# Designing a minibinder for a Dermacentor F-box protein

The target is F-box only protein 41-like from Dermacentor, or possibly one domain of it.

Target sequence: MLGKCWPELQVLCIGGRNLTLASLCCILRSCVNLSSFEIDRGRDIDEGSAAVLAEAGLQRIQQLYLTHTVISPGAVMILHGGCPRLKNISVVLHRRDFDSSSAFSNFVAGFRALQQTAPFDTFVRLGFTDEQEYLAEEKK

Starting binder: MELRIRIYIDDYGEIEIEIDGREFEIRLSVKKSEVEKILRELEKIFPDEEFREVLEILRELLKILLKESS

Structure prediction before any mutation:
Amino acid sequence: MLGKCWPELQVLCIGGRNLTLASLCCILRSCVNLSSFEIDRGRDIDEGSAAVLAEAGLQRIQQLYLTHTVISPGAVMILHGGCPRLKNISVVLHRRDFDSSSAFSNFVAGFRALQQTAPFDTFVRLGFTDEQEYLAEEKK
Amino acid sequence: MELRIRIYIDDYGEIEIEIDGREFEIRLSVKKSEVEKILRELEKIFPDEEFREVLEILRELLKILLKESS
């Protein structure tokens, strides 16, 4: 696996709660022509993880999908600065992806604050599988 | 042509596999214990050189997923 390249792979979705950052990086380094990458049920992405993933291969892709995978506002800023080909990030979550109601509320507030700035209002899209809960929380 | 792969371990510990190529589409739910058997059956069904390369990618991705899930 190490040192192998998979130039024919253009779209990859991979996931699982135990998938490590090291394994993600190894996969990204093999996918030299990847245009779209999705992490499904991944570990939370913070600033450090974002920087490592950008170097490993996210700097080459055009579209990132994060499904059931939480990303911090700071990590979004890292990807915006480090991934010049990335058109946008699509984040789709469910309330169950958060450890608590306060974690969910803080995330929504922080992410909305990020989206109020000009470079991020179109760079990151946030959706929820239960939009009714999201809209109720947003009104708070 | 665009090769697209979706692969993950579901909540029951089974591996969900979706592969879309130019002229083929594969959808499987596989027990961890059956992975090698299924890969051998796919090689028999799809002997094409192009598909064999896809199976090599699938095999490497499965190695990573099975290692991480132990």

All structures and binding outcomes here are predictions from interface modelling, not measurements.

## E18K

Problem: What happens when E18K reverses a charge in the binder's second strand?

Solution: The variant ranks lower than the starting design, which remains the parent, the best design so far. Neither side chain touches the target consistently. Elsewhere, binder R6 loses its salt bridge to target D40 and hydrophobic packing shifts, so the effect may be indirect.

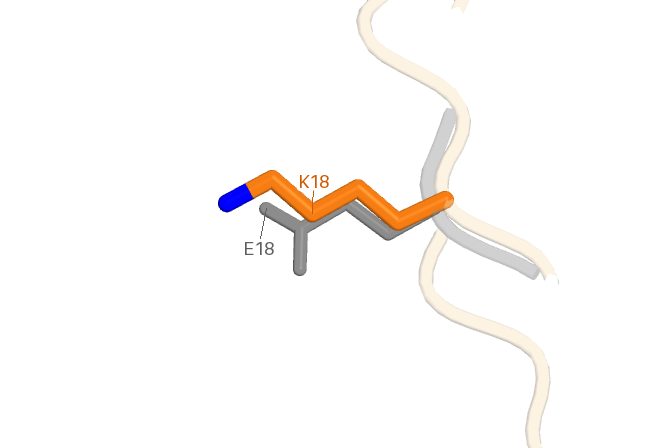
E18K, with the old side chain gray and the new one orange; target residues, blue in other close-ups, are too distant to draw. Throughout, dashed lines are the polar contacts of just the one model drawn; the text follows the consensus of the predictions, so the two can differ.

## E60H

Problem: How does E60H, in the binder's second helix, affect the design?

Solution: This mutation is expected to hurt and is dropped. Glutamate and histidine both lie against target W6, so the contacts leave the decline unexplained.

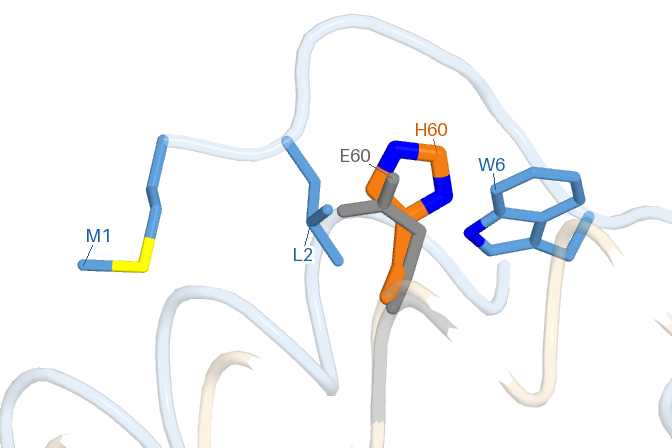
E60H beside target M1, L2 and W6.

## I5E

Problem: I5E replaces an isoleucine in the binder's first strand. What follows?

Solution: The variant ranks far lower, and the parent stays. Binder I5 nestles against target L9 and L12 while its backbone hydrogen-bonds to V11 and C13, pairing the two proteins' strands. With glutamate, the binder cannot be placed reliably, probably because burying a charge among leucines is costly.

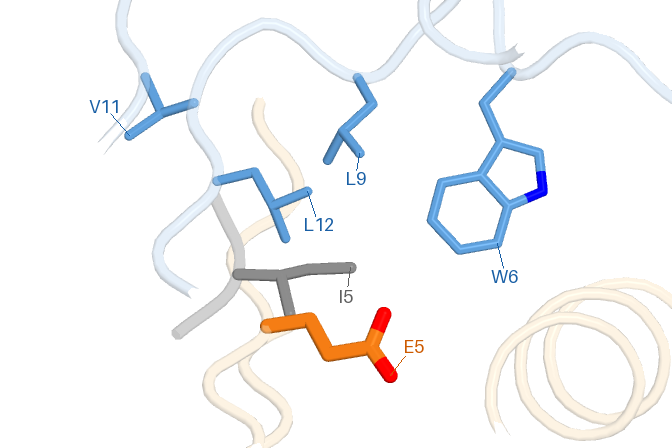
I5E with target W6, L9, V11 and L12.

## R6K and L65I

Problem: How does the binder fare with R6K in its first strand and L65I in its second helix?

Solution: It is a poorer predicted binder, and neither mutation is kept. Binder R6 forms salt bridges with target E38 and D40, whereas K6 retains only the latter and sits near positively charged R41. Binder I65 keeps target I14 and adds I27, but binder E68 loses its hydrogen bond to target S23. Either mutation could be responsible.

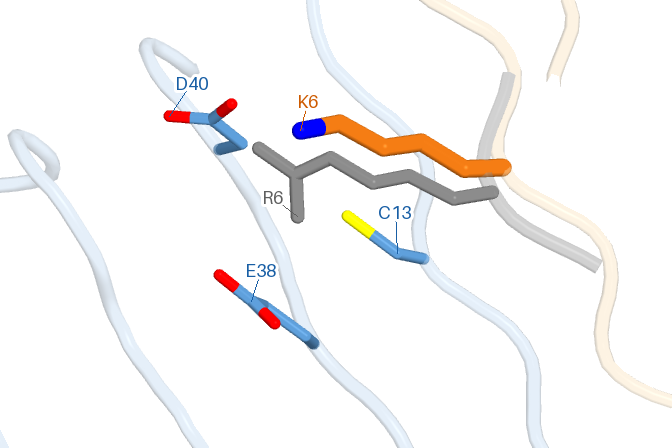
R6K near target C13, E38 and D40.

## R6D

Problem: What does R6D do at the same strand position?

Solution: The variant is predicted to bind worse and is set aside. Binder D6 still touches target C13, but the salt bridges to E38 and D40 disappear. An acidic side chain appears poorly matched to these acidic neighbours.

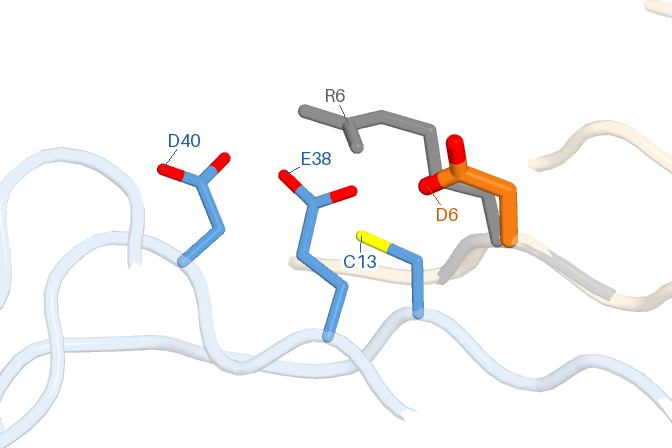
R6D with target C13, E38 and D40.

## I5R and R6F

Problem: I5R and R6F change adjacent residues in the binder's first strand. Where does the pair rank?

Solution: It ranks far lower and is discarded. No dependable placement emerges to compare with the parent's leucine contacts and salt bridges. A charge at binder position 5 is a plausible cause, as with I5E, although R6F may contribute.

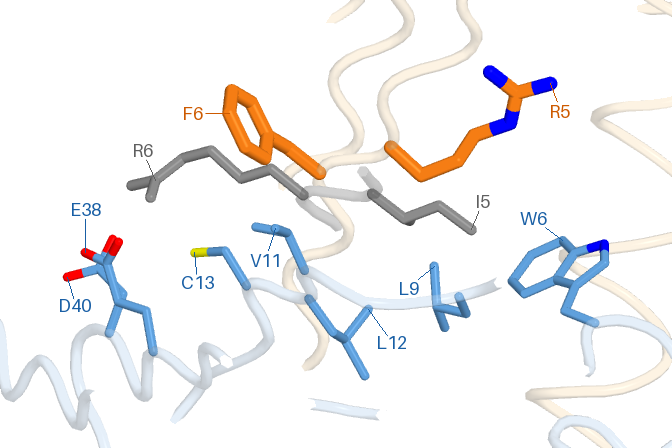
I5R and R6F among target residues including L9, L12, E38 and D40.

## E53R and S69L

Problem: What comes of combining E53R in the binder's second helix with S69L in its terminal loop?

Solution: The variant is a better predicted binder and becomes the parent. Binder E53 sits near the like charge of target E8; R53 instead forms a salt bridge with it and hydrogen-bonds to the backbone of target C5. Binder S69 only grazes target N18, and L69 finds no consistent partner. Turning repulsion into attraction is an appealing explanation, but neither mutation is tested alone.

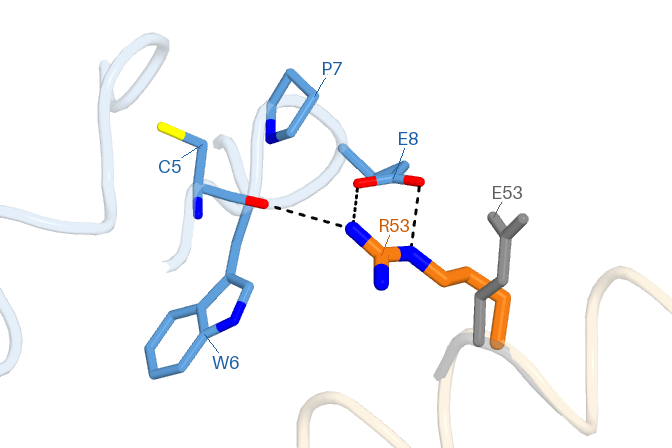
E53R beside target C5, W6, P7 and E8.

## I9A

Problem: How does I9A, in the binder's first strand, compare with the new parent?

Solution: It ranks lower and is not kept. The backbone hydrogen bond to target G15 survives, while contacts elsewhere shift, including loss of binder I64's contact with target C26. The larger side chain may support the binder's shape, though the contacts do not establish this.

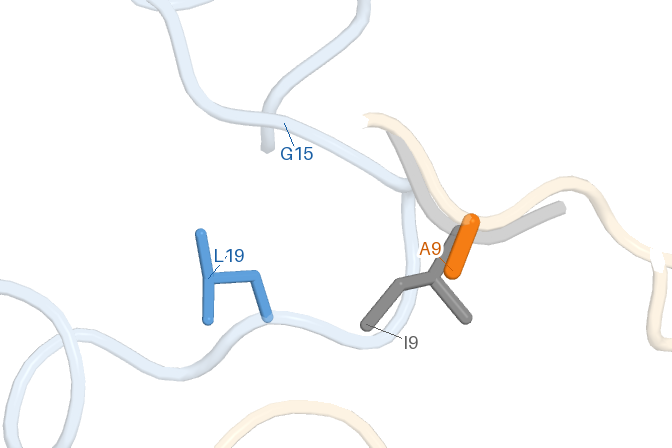
I9A with target G15 and L19.

## L3I

Problem: L3I moves a side-chain branch in the binder's first strand. Does it matter?

Solution: Predicted binding is essentially unchanged, and the parent keeps L3. Both residues rest against target E8 and L9 and make backbone hydrogen bonds to Q10 and V11, suggesting that either hydrophobic shape fits.

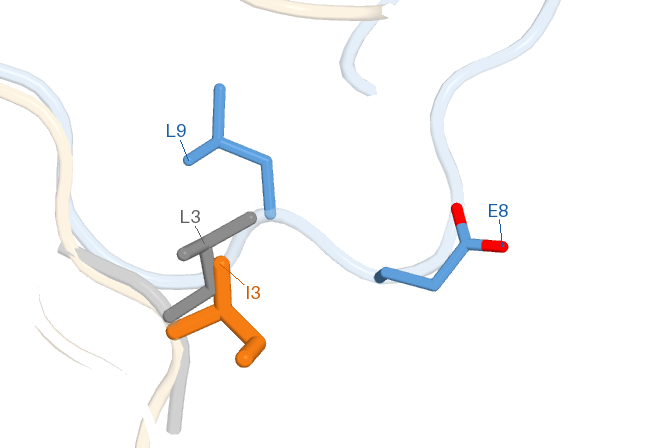
L3I next to target E8 and L9.

## E68F

Problem: What is the effect of E68F at the end of the binder's second helix?

Solution: The mutation is expected to help and is carried forward. Binder E68 hydrogen-bonds to target S23; F68 gives up that bond but still lies against the serine, and its backbone hydrogen-bonds to target T20. Binder L69 also gains contact with target L19. Covering this surface with a ring may be worth more than an exposed polar bond.

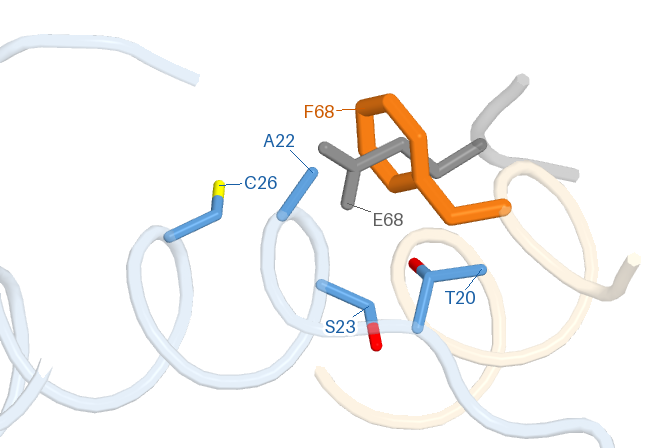
E68F with target T20, A22, S23 and C26.

## R6K and F68Y

Problem: How do R6K in the binder's first strand and F68Y at its helix end perform together?

Solution: The variant ranks about level with the parent, which stays. Binder K6 touches target C13 but loses both the salt bridges to E38 and D40 and the unfavourable proximity to R41, changes that may offset each other. Binder Y68 preserves the contacts with target T20 and S23.

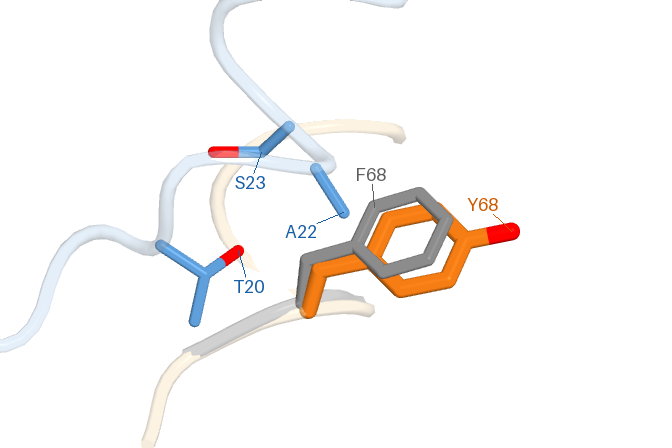
F68Y beside target T20, A22 and S23.

## R6D and F68Y

Problem: What if the binder's F68Y is paired with R6D instead?

Solution: This pair is predicted to bind worse and is dropped. Binder D6 touches target C13 without salt bridges, while Y68 contacts target A22 and S23 but loses the bond to T20. Only position 6 differs from the previous variant, which implicates aspartate, probably through repulsion from target E38 and D40.

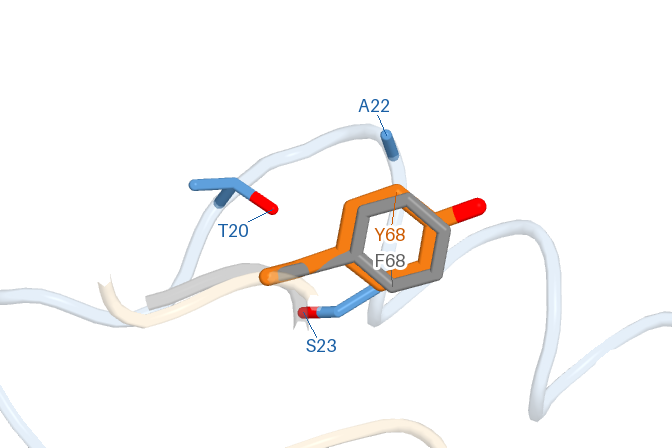
F68Y in the R6D variant, with target T20, A22 and S23.

## I5E on the current parent

Problem: What does I5E do in a binder that now carries R53, F68 and L69?

Solution: Again it gives a far poorer predicted binder, so I5 stays. The parent's contacts with target L9 and L12 give way to a complex too uncertain to interpret. Gains elsewhere apparently cannot compensate for a charge here.

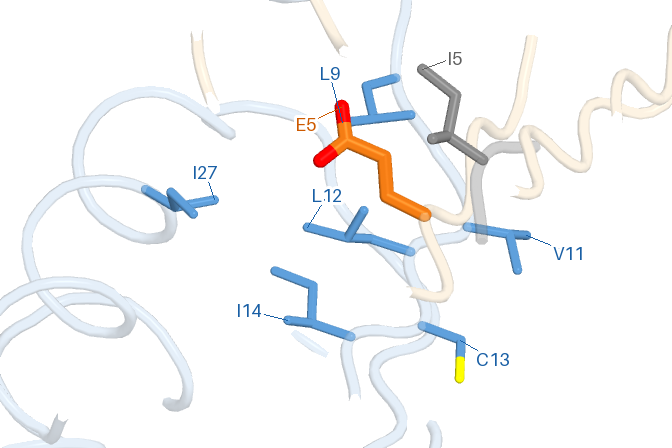
The I5E variant laid onto the earlier design's pose, with target L9, V11, L12, C13, I14 and I27.

## E2I and L61I

Problem: Where does the binder rank with E2I in its opening loop and L61I in its second helix?

Solution: It ranks higher and becomes the parent. Binder I2 touches target Q10, as E2 does. Binder I61 keeps leucine's contacts with target W6 and I27 but loses L12. These contacts do not explain the gain, and neither mutation can be credited separately.

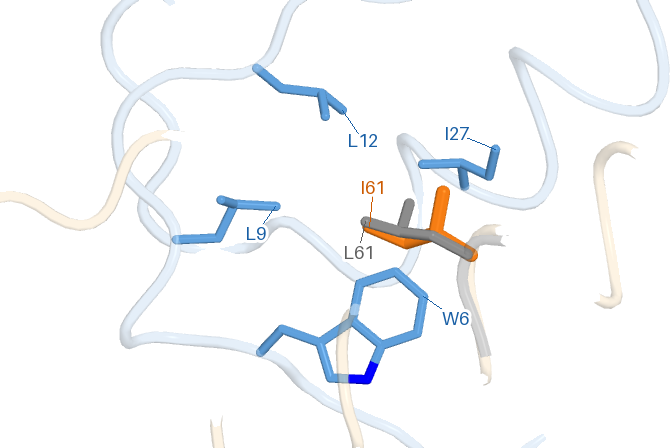
L61I among target W6, L9, L12 and I27.

## S70N

Problem: What happens when S70N changes the binder's last residue?

Solution: The prediction is about the same, and S70 stays. Serine hydrogen-bonds to target R43 and the backbone of N18, whereas asparagine has no lasting contact. Bonds at a presumably mobile chain end may contribute little.

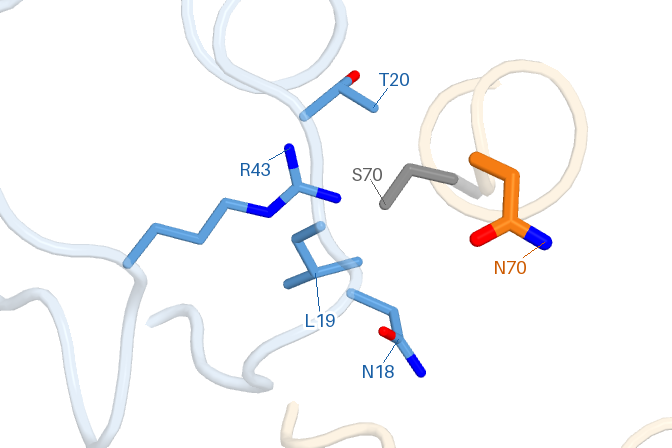
S70N with target N18, L19, T20 and R43.

## I61H

Problem: How does the binder respond to I61H in its second helix?

Solution: It is predicted to bind far worse, so the parent stands. Binder H61 retains contact with target W6 and I27 and adds a hydrogen bond to S30, but binder R53 loses its bond to target C5. A polar ring probably fits poorly in this hydrophobic site and disturbs the helix, outweighing the new bond.

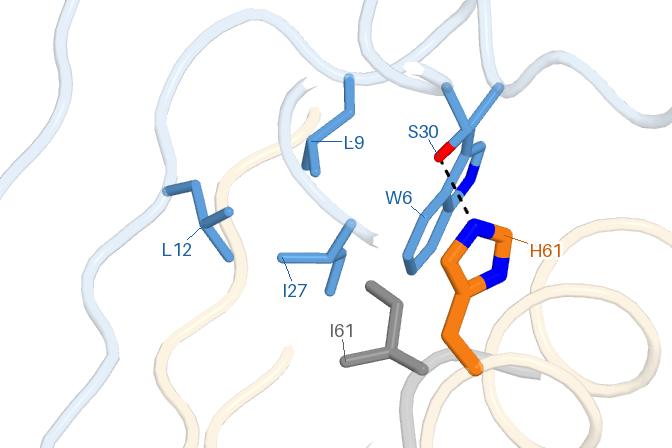
I61H amid target W6, L9, L12, I27 and S30.

## I64K

Problem: What does I64K do, one turn further along the binder's helix?

Solution: The variant ranks far lower and is not kept. Binder I64 lies against target S23, C26 and I27; K64 trades S23 for W6 and keeps the others. The likely cost is placing a charge on a largely nonpolar surface without an acidic partner.

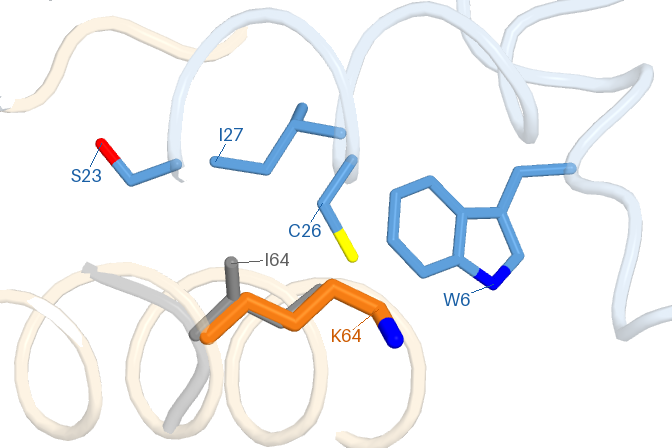
I64K with target W6, S23, C26 and I27.

## The resulting design

The best design carries E2I, E53R, L61I, E68F and S69L. It ranks far higher than the start, and its interface is modelled with confidence.

Final binder: MILRIRIYIDDYGEIEIEIDGREFEIRLSVKKSEVEKILRELEKIFPDEEFRRVLEILREILKILLKFLS

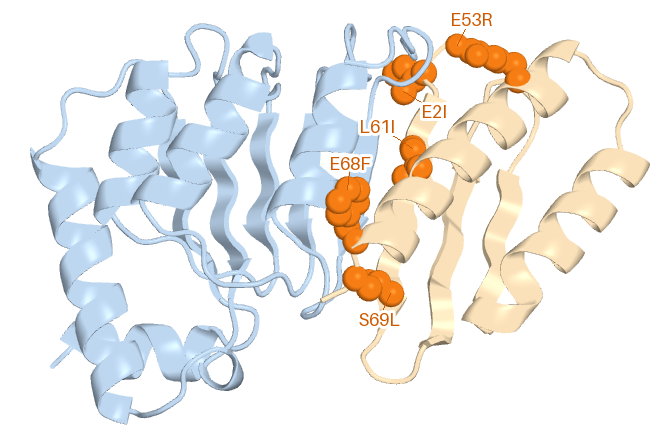
The final complex, with the target pale blue, the binder pale orange and side chains that differ from the start as orange spheres.

## What this target wants

The predictions favor a binder strand, positions 3 to 9, whose backbone pairs with target Q10 through G15. They prefer hydrophobic I5 against target L9 and L12, accept leucine or isoleucine at binder position 3, and choose isoleucine over alanine at 9. Binder position 6, near target E38 and D40, suits arginine, with lysine tolerated in one of two combinations.

Along the binder's helix, they favor aliphatic side chains at 61 and 64 over the patch formed by target W6, C26 and I27, and an aromatic ring at 68 beside target S23. Binder R53 complements target E8, although its predicted benefit is seen only together with L69.

The changes most worth avoiding are a charge at binder position 5 or 64 and histidine at 61. Aspartate at 6 is also expected to hurt, as are E18K and E60H for less clear reasons.